# Mutating an antibody Fv against an Archaeoglobi transcriptional regulator

The starting design is an antibody Fv that sits across helices, strands and loops of a transcriptional regulator from Archaeoglobi, possibly a single domain of it. The structures and effects on binding described here are a prediction model's presumably sensible guesses, and none has been measured.

Target sequence: MLLREELFTQSGNEKGKKVLKLLARSGVCEVLFKLETGPRKFSQLMFDVKINPGALSRHLKTLVELGAVSKNDLEMYELTEYGRELISILRQFFEVGDYSKLRIRTSYFE

Starting design: VH: QVQLQQSDAELVKPGASVKISCKASGYSFNPNEIHWVKQKPEQGLEWIGYILAAADFKKYNEKFKGKATLTADKSSSTAYMQLNSLTSEDSAVYFCKMNISGYWGQGTTLTVSS VL: DIVMTQSQKFMSTSLGNRVSVTCKASQNVIWRVAWFQQKPGQSPKTLIYSASYRASGVPDRFTGSGSGTDFTLTINNVQSEDLAEYFCQQYYRLPHTFGGGTKLEIK

Binder residues carry H: or L: for the heavy or light chain, and target residues have no prefix. Numbering is sequential along each chain.

In the model, H:Glu33 hydrogen-bonds to Thr80 and the backbone of Glu81 and Tyr82, while H:Tyr50, H:Leu52, H:Ala55 and H:Phe57 gather around Tyr82. CDR-H3 reaches Asp73 and Glu78. The light chain covers Glu36 through Pro39 and also meets Leu74, Glu81 and Arg84. Each mutant is built on the working design, the best so far, and compared with it.

## 1. H:Y50K and L:S56K

With H:Y50K and L:S56K, predicted affinity falls sharply. H:Tyr50 in CDR-H2 ordinarily lies against Glu81 and Tyr82, and L:Ser56 in CDR-L2 against Asp73 and Leu74. Lysines might seem suited to these acidic neighbors, but the model cannot place the mutant reliably. Lost aromatic packing is one plausible cause.

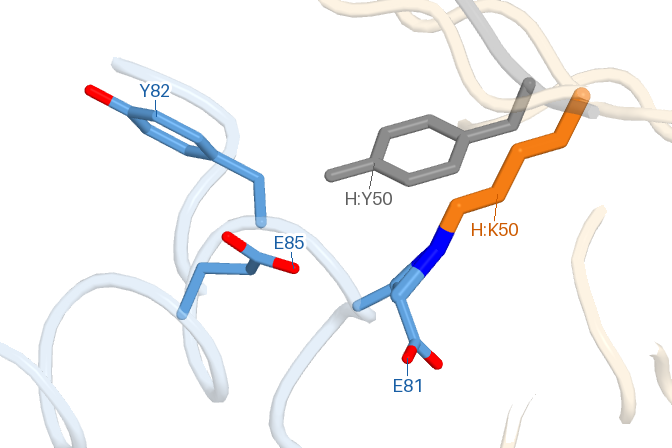
H:Y50K beside Glu81, Tyr82 and Glu85, with the old side chain gray, the new one orange and target residues blue. The close-ups each come from a single predicted structure, whose polar contacts are dashed; some don't hold up in repeat predictions, and the text doesn't count them.

## 2. H:P31S and H:Y103F

The calculation is essentially indifferent to H:P31S with H:Y103F, so neither is kept. Serine preserves the CDR-H1 contact with Glu65 and adds a hydrogen bond to its backbone, while phenylalanine in CDR-H3 lacks the hydroxyl for bonding to Asp73. The changes may cancel, or both may matter little.

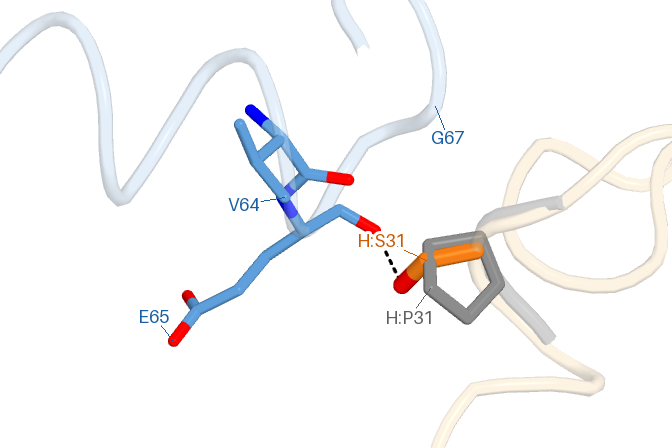
H:P31S beside Val64, Glu65 and Gly67.

## 3. H:E33N and H:F57Y

Combining H:E33N and H:F57Y leaves predicted affinity about level, and the working design stands. Asparagine keeps glutamate's hydrogen bonds and adds the Gly67 backbone, suggesting that this site needs polar bonding more than negative charge. H:Tyr57 still touches Tyr82 and, along with H:Tyr50, now bonds to Glu85. Against that, H:Ala55 leaves Tyr82 and L:Arg32 loses its bond to the Glu36 backbone.

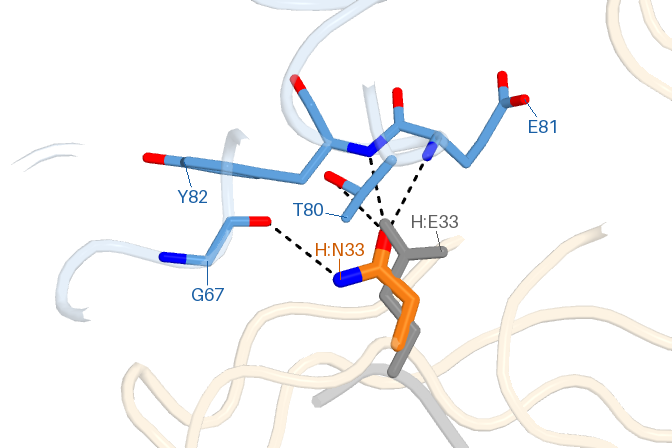
H:E33N among Gly67, Thr80, Glu81 and Tyr82.

## 4. H:S101G and L:R32Y

The pair H:S101G and L:R32Y is disfavored by the calculation. Glycine gives up serine's hydrogen bond to Glu78 and may loosen CDR-H3. In CDR-L1, tyrosine retains arginine's contacts with the Glu36 backbone and Arg84 while removing a positive charge beside the latter. Any relief from that appears insufficient, though either mutation could be responsible.

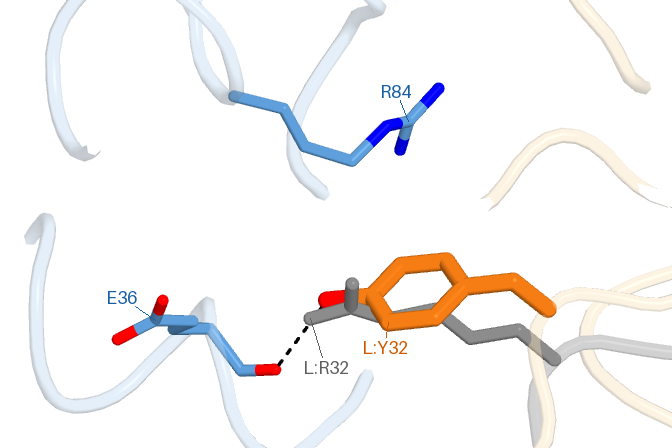
L:R32Y with Glu36 and Arg84.

## 5. H:Y50K and H:N99H

Predicted affinity drops steeply for H:Y50K with H:N99H. No dependable pose emerges. H:Asn99 in CDR-H3 only grazes Ser70 and Thr80 in the working design, so suspicion rests on the mutation shared with mutant 1, which removes the ring lying against Glu81 and Tyr82.

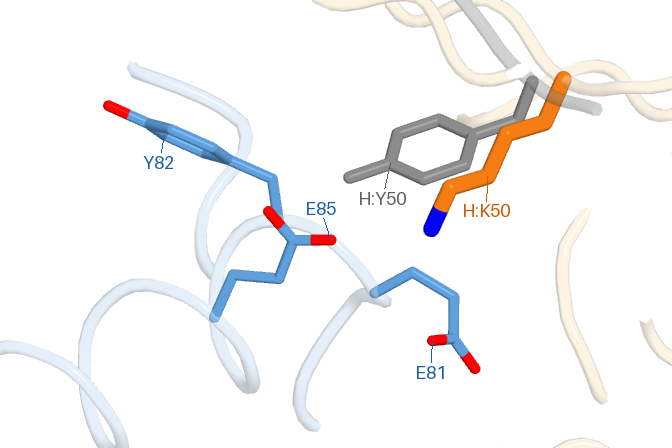
H:Y50K near Glu81, Tyr82 and Glu85.

## 6. H:L52Y and H:I100E

The calculation strongly disfavors H:L52Y with H:I100E. Glutamate turns a faint CDR-H3 contact with Arg84 into a salt bridge, but also sits near the like-charged Glu81. Where leucine fits against Gly67 and Tyr82, tyrosine meets Gly67, Thr80 and the Val69 backbone. The binder shifts, perhaps to accommodate the ring, and H:Glu33 loses its hydrogen bonds to Thr80 and Tyr82.

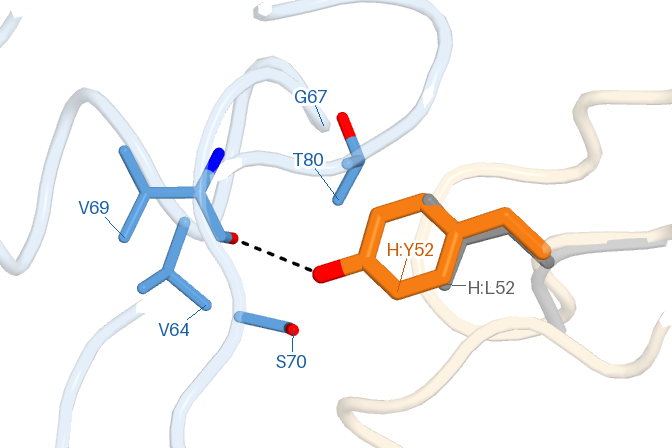
H:L52Y with Val64, Gly67, Val69, Ser70 and Thr80, the old binder laid onto the new pose.

## 7. H:P31T and L:W31F

With H:P31T and L:W31F, predicted affinity rises, and both enter the working design. Threonine extends proline's Glu65 contact to Val64. Phenylalanine keeps tryptophan's packing against Thr37 and Gly38 but lets go of Glu36. A smaller ring apparently suffices there, and a branched side chain may suit the helix, but their contributions cannot be separated.

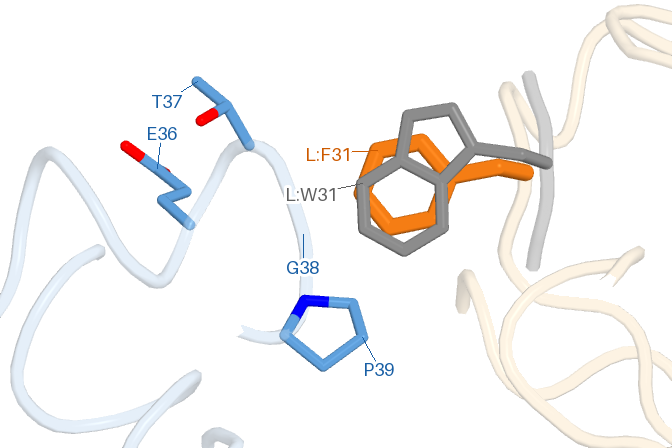
L:W31F against Glu36, Thr37, Gly38 and Pro39.

## 8. H:H35Q and H:D56S

Introducing H:H35Q and H:D56S brings a large fall in predicted affinity. Serine cannot maintain the CDR-H2 aspartate's salt bridge to Lys15, and glutamine loses histidine's marginal contact with Glu81. The bond from H:Glu33 to Thr80 also disappears, so the cost may combine lost charge pairing with a disturbed CDR-H1.

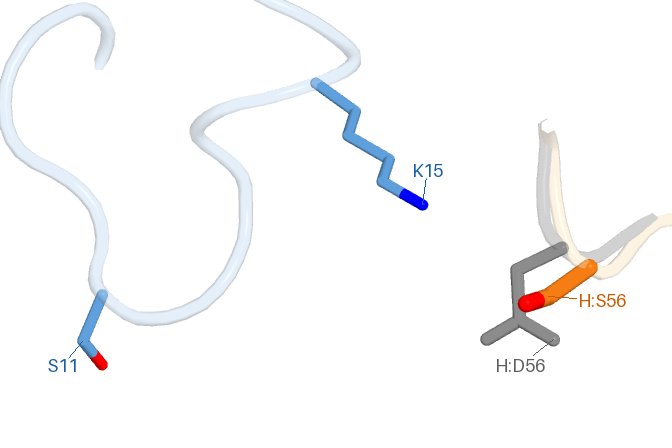
H:D56S near Ser11 and Lys15.

## 9. H:T31L and H:Y50N

Predicted affinity falls with H:T31L and H:Y50N. Leucine touches Val64 and Glu65 just as threonine does. Asparagine, however, scarcely reaches Glu81, whereas H:Tyr50 in the working design covers Glu81 and Tyr82 and bonds to Glu85. H:Glu33 again loses its Thr80 bond. As with the lysine mutants, the missing ring is the likelier explanation.

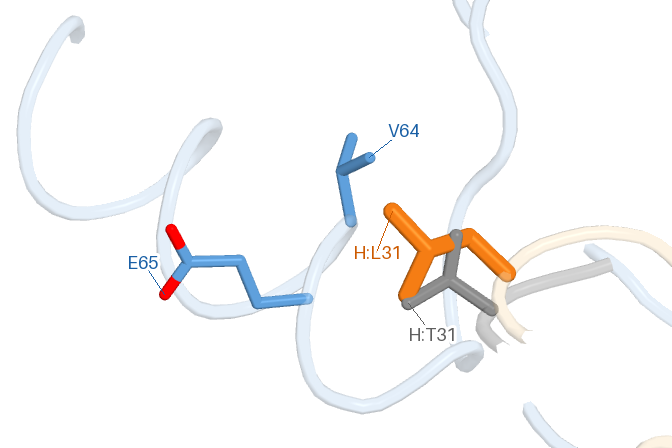
H:T31L beside Val64 and Glu65.

## 10. H:E33R and H:L52V

Together, H:E33R and H:L52V are heavily disfavored by the calculation. The model finds no convincing placement. Arginine is long and cannot accept hydrogen bonds from the Glu81 and Tyr82 backbone as glutamate can. Valine may also be too short to span Gly67 and Tyr82.

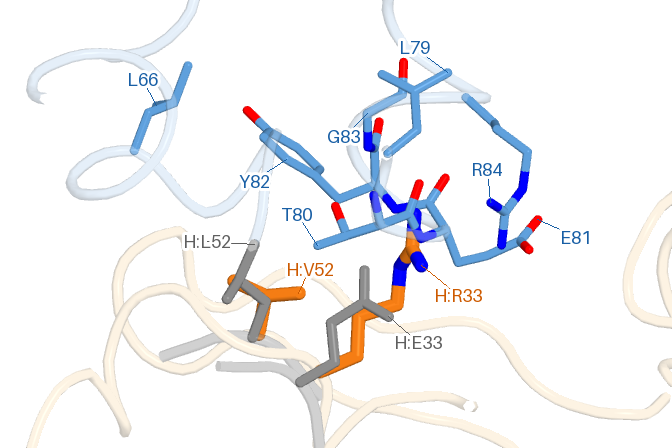
H:E33R and H:L52V laid onto the earlier pose, near Leu66 and Leu79 through Arg84.

## 11. H:E33K and L:L94V

H:E33K with L:L94V sends predicted affinity far down. The pose is again uncertain, leaving no new contacts to read. Valine might weaken the CDR-L3 leucine's packing against Glu81, but the theme shared with mutant 10 is a cation replacing the hydrogen-bond acceptor H:Glu33.

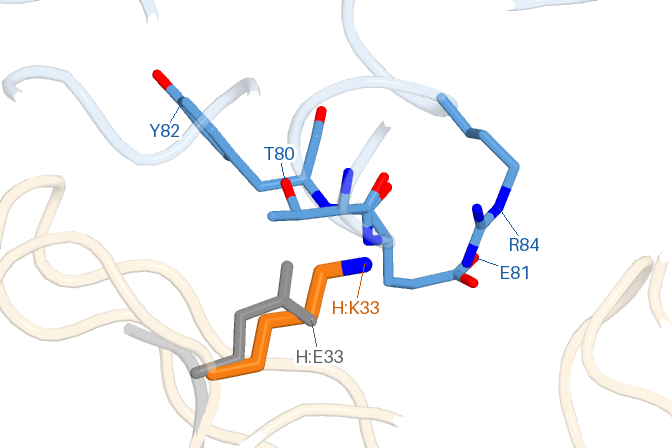
H:E33K laid onto the earlier pose, with Thr80, Glu81, Tyr82 and Arg84.

## 12. L:Y49D and L:S56D

The calculation disfavors L:Y49D with L:S56D. The framework residue L:Tyr49 rests on Pro39 and Glu78 and bonds to Asn72; aspartate forfeits these contacts and brings negative charge near Glu78. L:Asp56 keeps serine's packing but sits close to Asp73. Repulsion at both sites probably contributes.

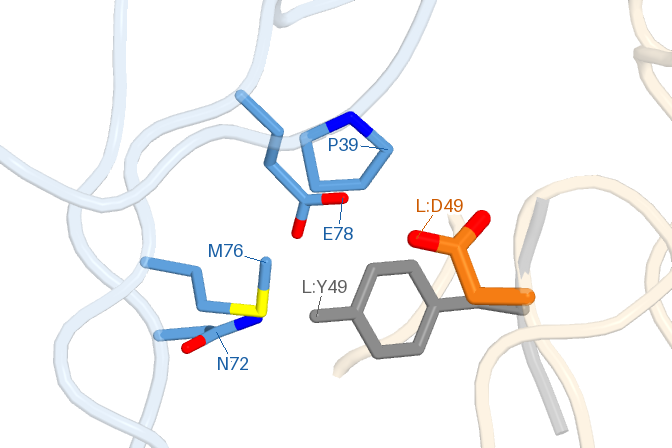
L:Y49D among Pro39, Asn72, Met76 and Glu78.

## 13. H:L52F and H:A54N

For H:L52F with H:A54N, predicted affinity declines. Phenylalanine trades Tyr82 for Thr80, and asparagine, like alanine, only brushes the helix around Glu65. The binder moves, gaining CDR-H1 hydrogen bonds to the Lys71 backbone but losing those from H:Glu33 to Thr80 and Tyr82. The resemblance to mutant 6 suggests that a ring is too bulky to replace H:Leu52.

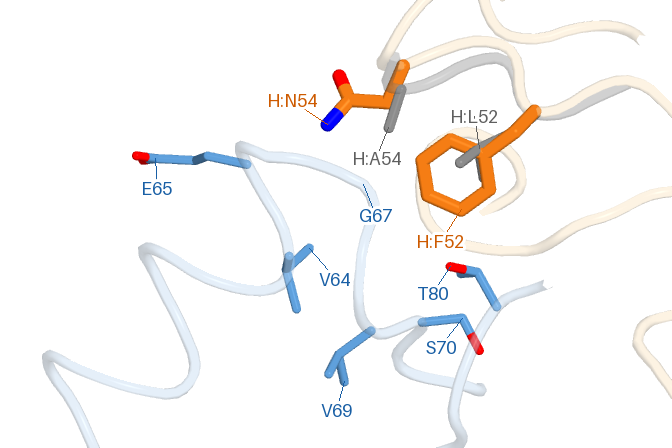
H:L52F and H:A54N near Val64, Glu65, Gly67 and Thr80, the old binder laid onto the new pose.

## 14. L:Y49F and L:Y92G

The pair L:Y49F and L:Y92G is favored by the calculation and carried forward. Phenylalanine exchanges tyrosine's contacts, including the Asn72 bond, for hydrophobic packing against Leu74. In CDR-L3, L:Tyr92 has no consistent partner, but the glycine's backbone hydrogen-bonds to Arg84. Neighboring L:Tyr91 switches from packing against Arg84 to a backbone bond with it, while L:Leu94 leaves Glu81. Glycine may let the loop turn its carbonyls toward the arginine.

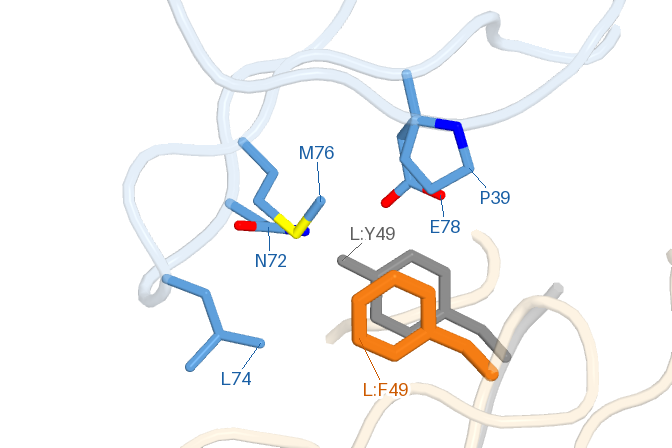
L:Y49F with Pro39, Asn72, Leu74, Met76 and Glu78.

## 15. H:S101P and L:Y91S

Adding H:S101P and L:Y91S raises predicted affinity, and both are kept. Proline gives up the Glu78 hydrogen bond, but H:Asn99 now bonds to Ser70 and H:Ile100 rests against Asn72. Glycine in mutant 4 loses the same bond, so loop shape may matter more than that contact. L:Ser91 preserves the backbone bond to Arg84, which needs no ring, and L:Leu94 returns to Glu81.

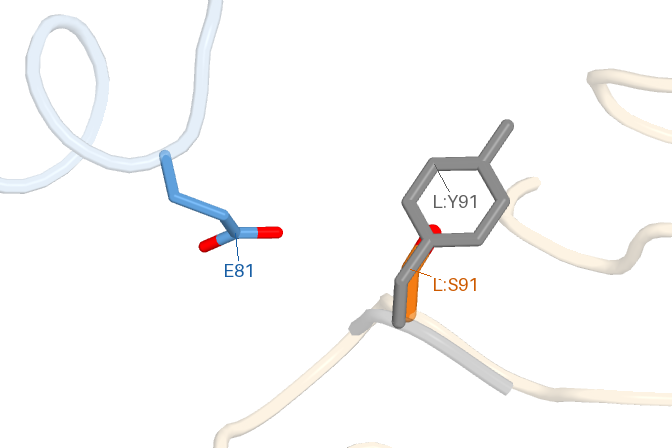
L:Y91S near Glu81.

## What this target wants from a binder

Mutant 15 is the best design overall, with predicted affinity far above the start and a confidently modelled interface. It carries H:P31T, H:S101P, L:W31F, L:Y49F, L:Y91S and L:Y92G.

Final design: VH: QVQLQQSDAELVKPGASVKISCKASGYSFNTNEIHWVKQKPEQGLEWIGYILAAADFKKYNEKFKGKATLTADKSSSTAYMQLNSLTSEDSAVYFCKMNIPGYWGQGTTLTVSS VL: DIVMTQSQKFMSTSLGNRVSVTCKASQNVIFRVAWFQQKPGQSPKTLIFSASYRASGVPDRFTGSGSGTDFTLTINNVQSEDLAEYFCQQSGRLPHTFGGGTKLEIK

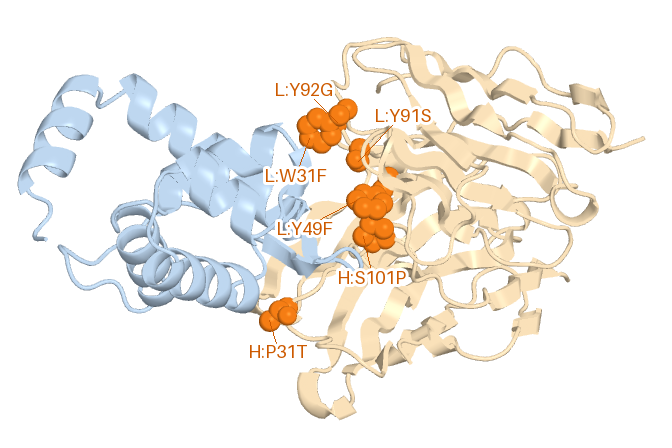
The final complex, with the target pale blue, the binder pale orange and side chains that differ from the start as orange spheres.

Because the mutations come in pairs, preferences at single positions are inferences. The predictions favor preserving the heavy-chain grip on Thr80 through Tyr82: a hydrogen-bond acceptor at H:33 (glutamate, with asparagine apparently tolerated), tyrosine at H:50, leucine at H:52 and an aromatic ring at H:57. Around that core they favor threonine at H:31, phenylalanines at L:31 and L:49, proline at H:101, and small residues at L:91 and L:92 whose backbone meets Arg84.

They disfavor cations at H:33 or H:50 despite the acidic surface, rings at H:52, and aspartates facing Asp73 and Glu78. Replacing H:His35 and H:Asp56 together is also predicted to be costly. Every mutant seen to lose the hydrogen bond between H:Glu33 and Thr80 is disfavored, even when it gains contacts elsewhere.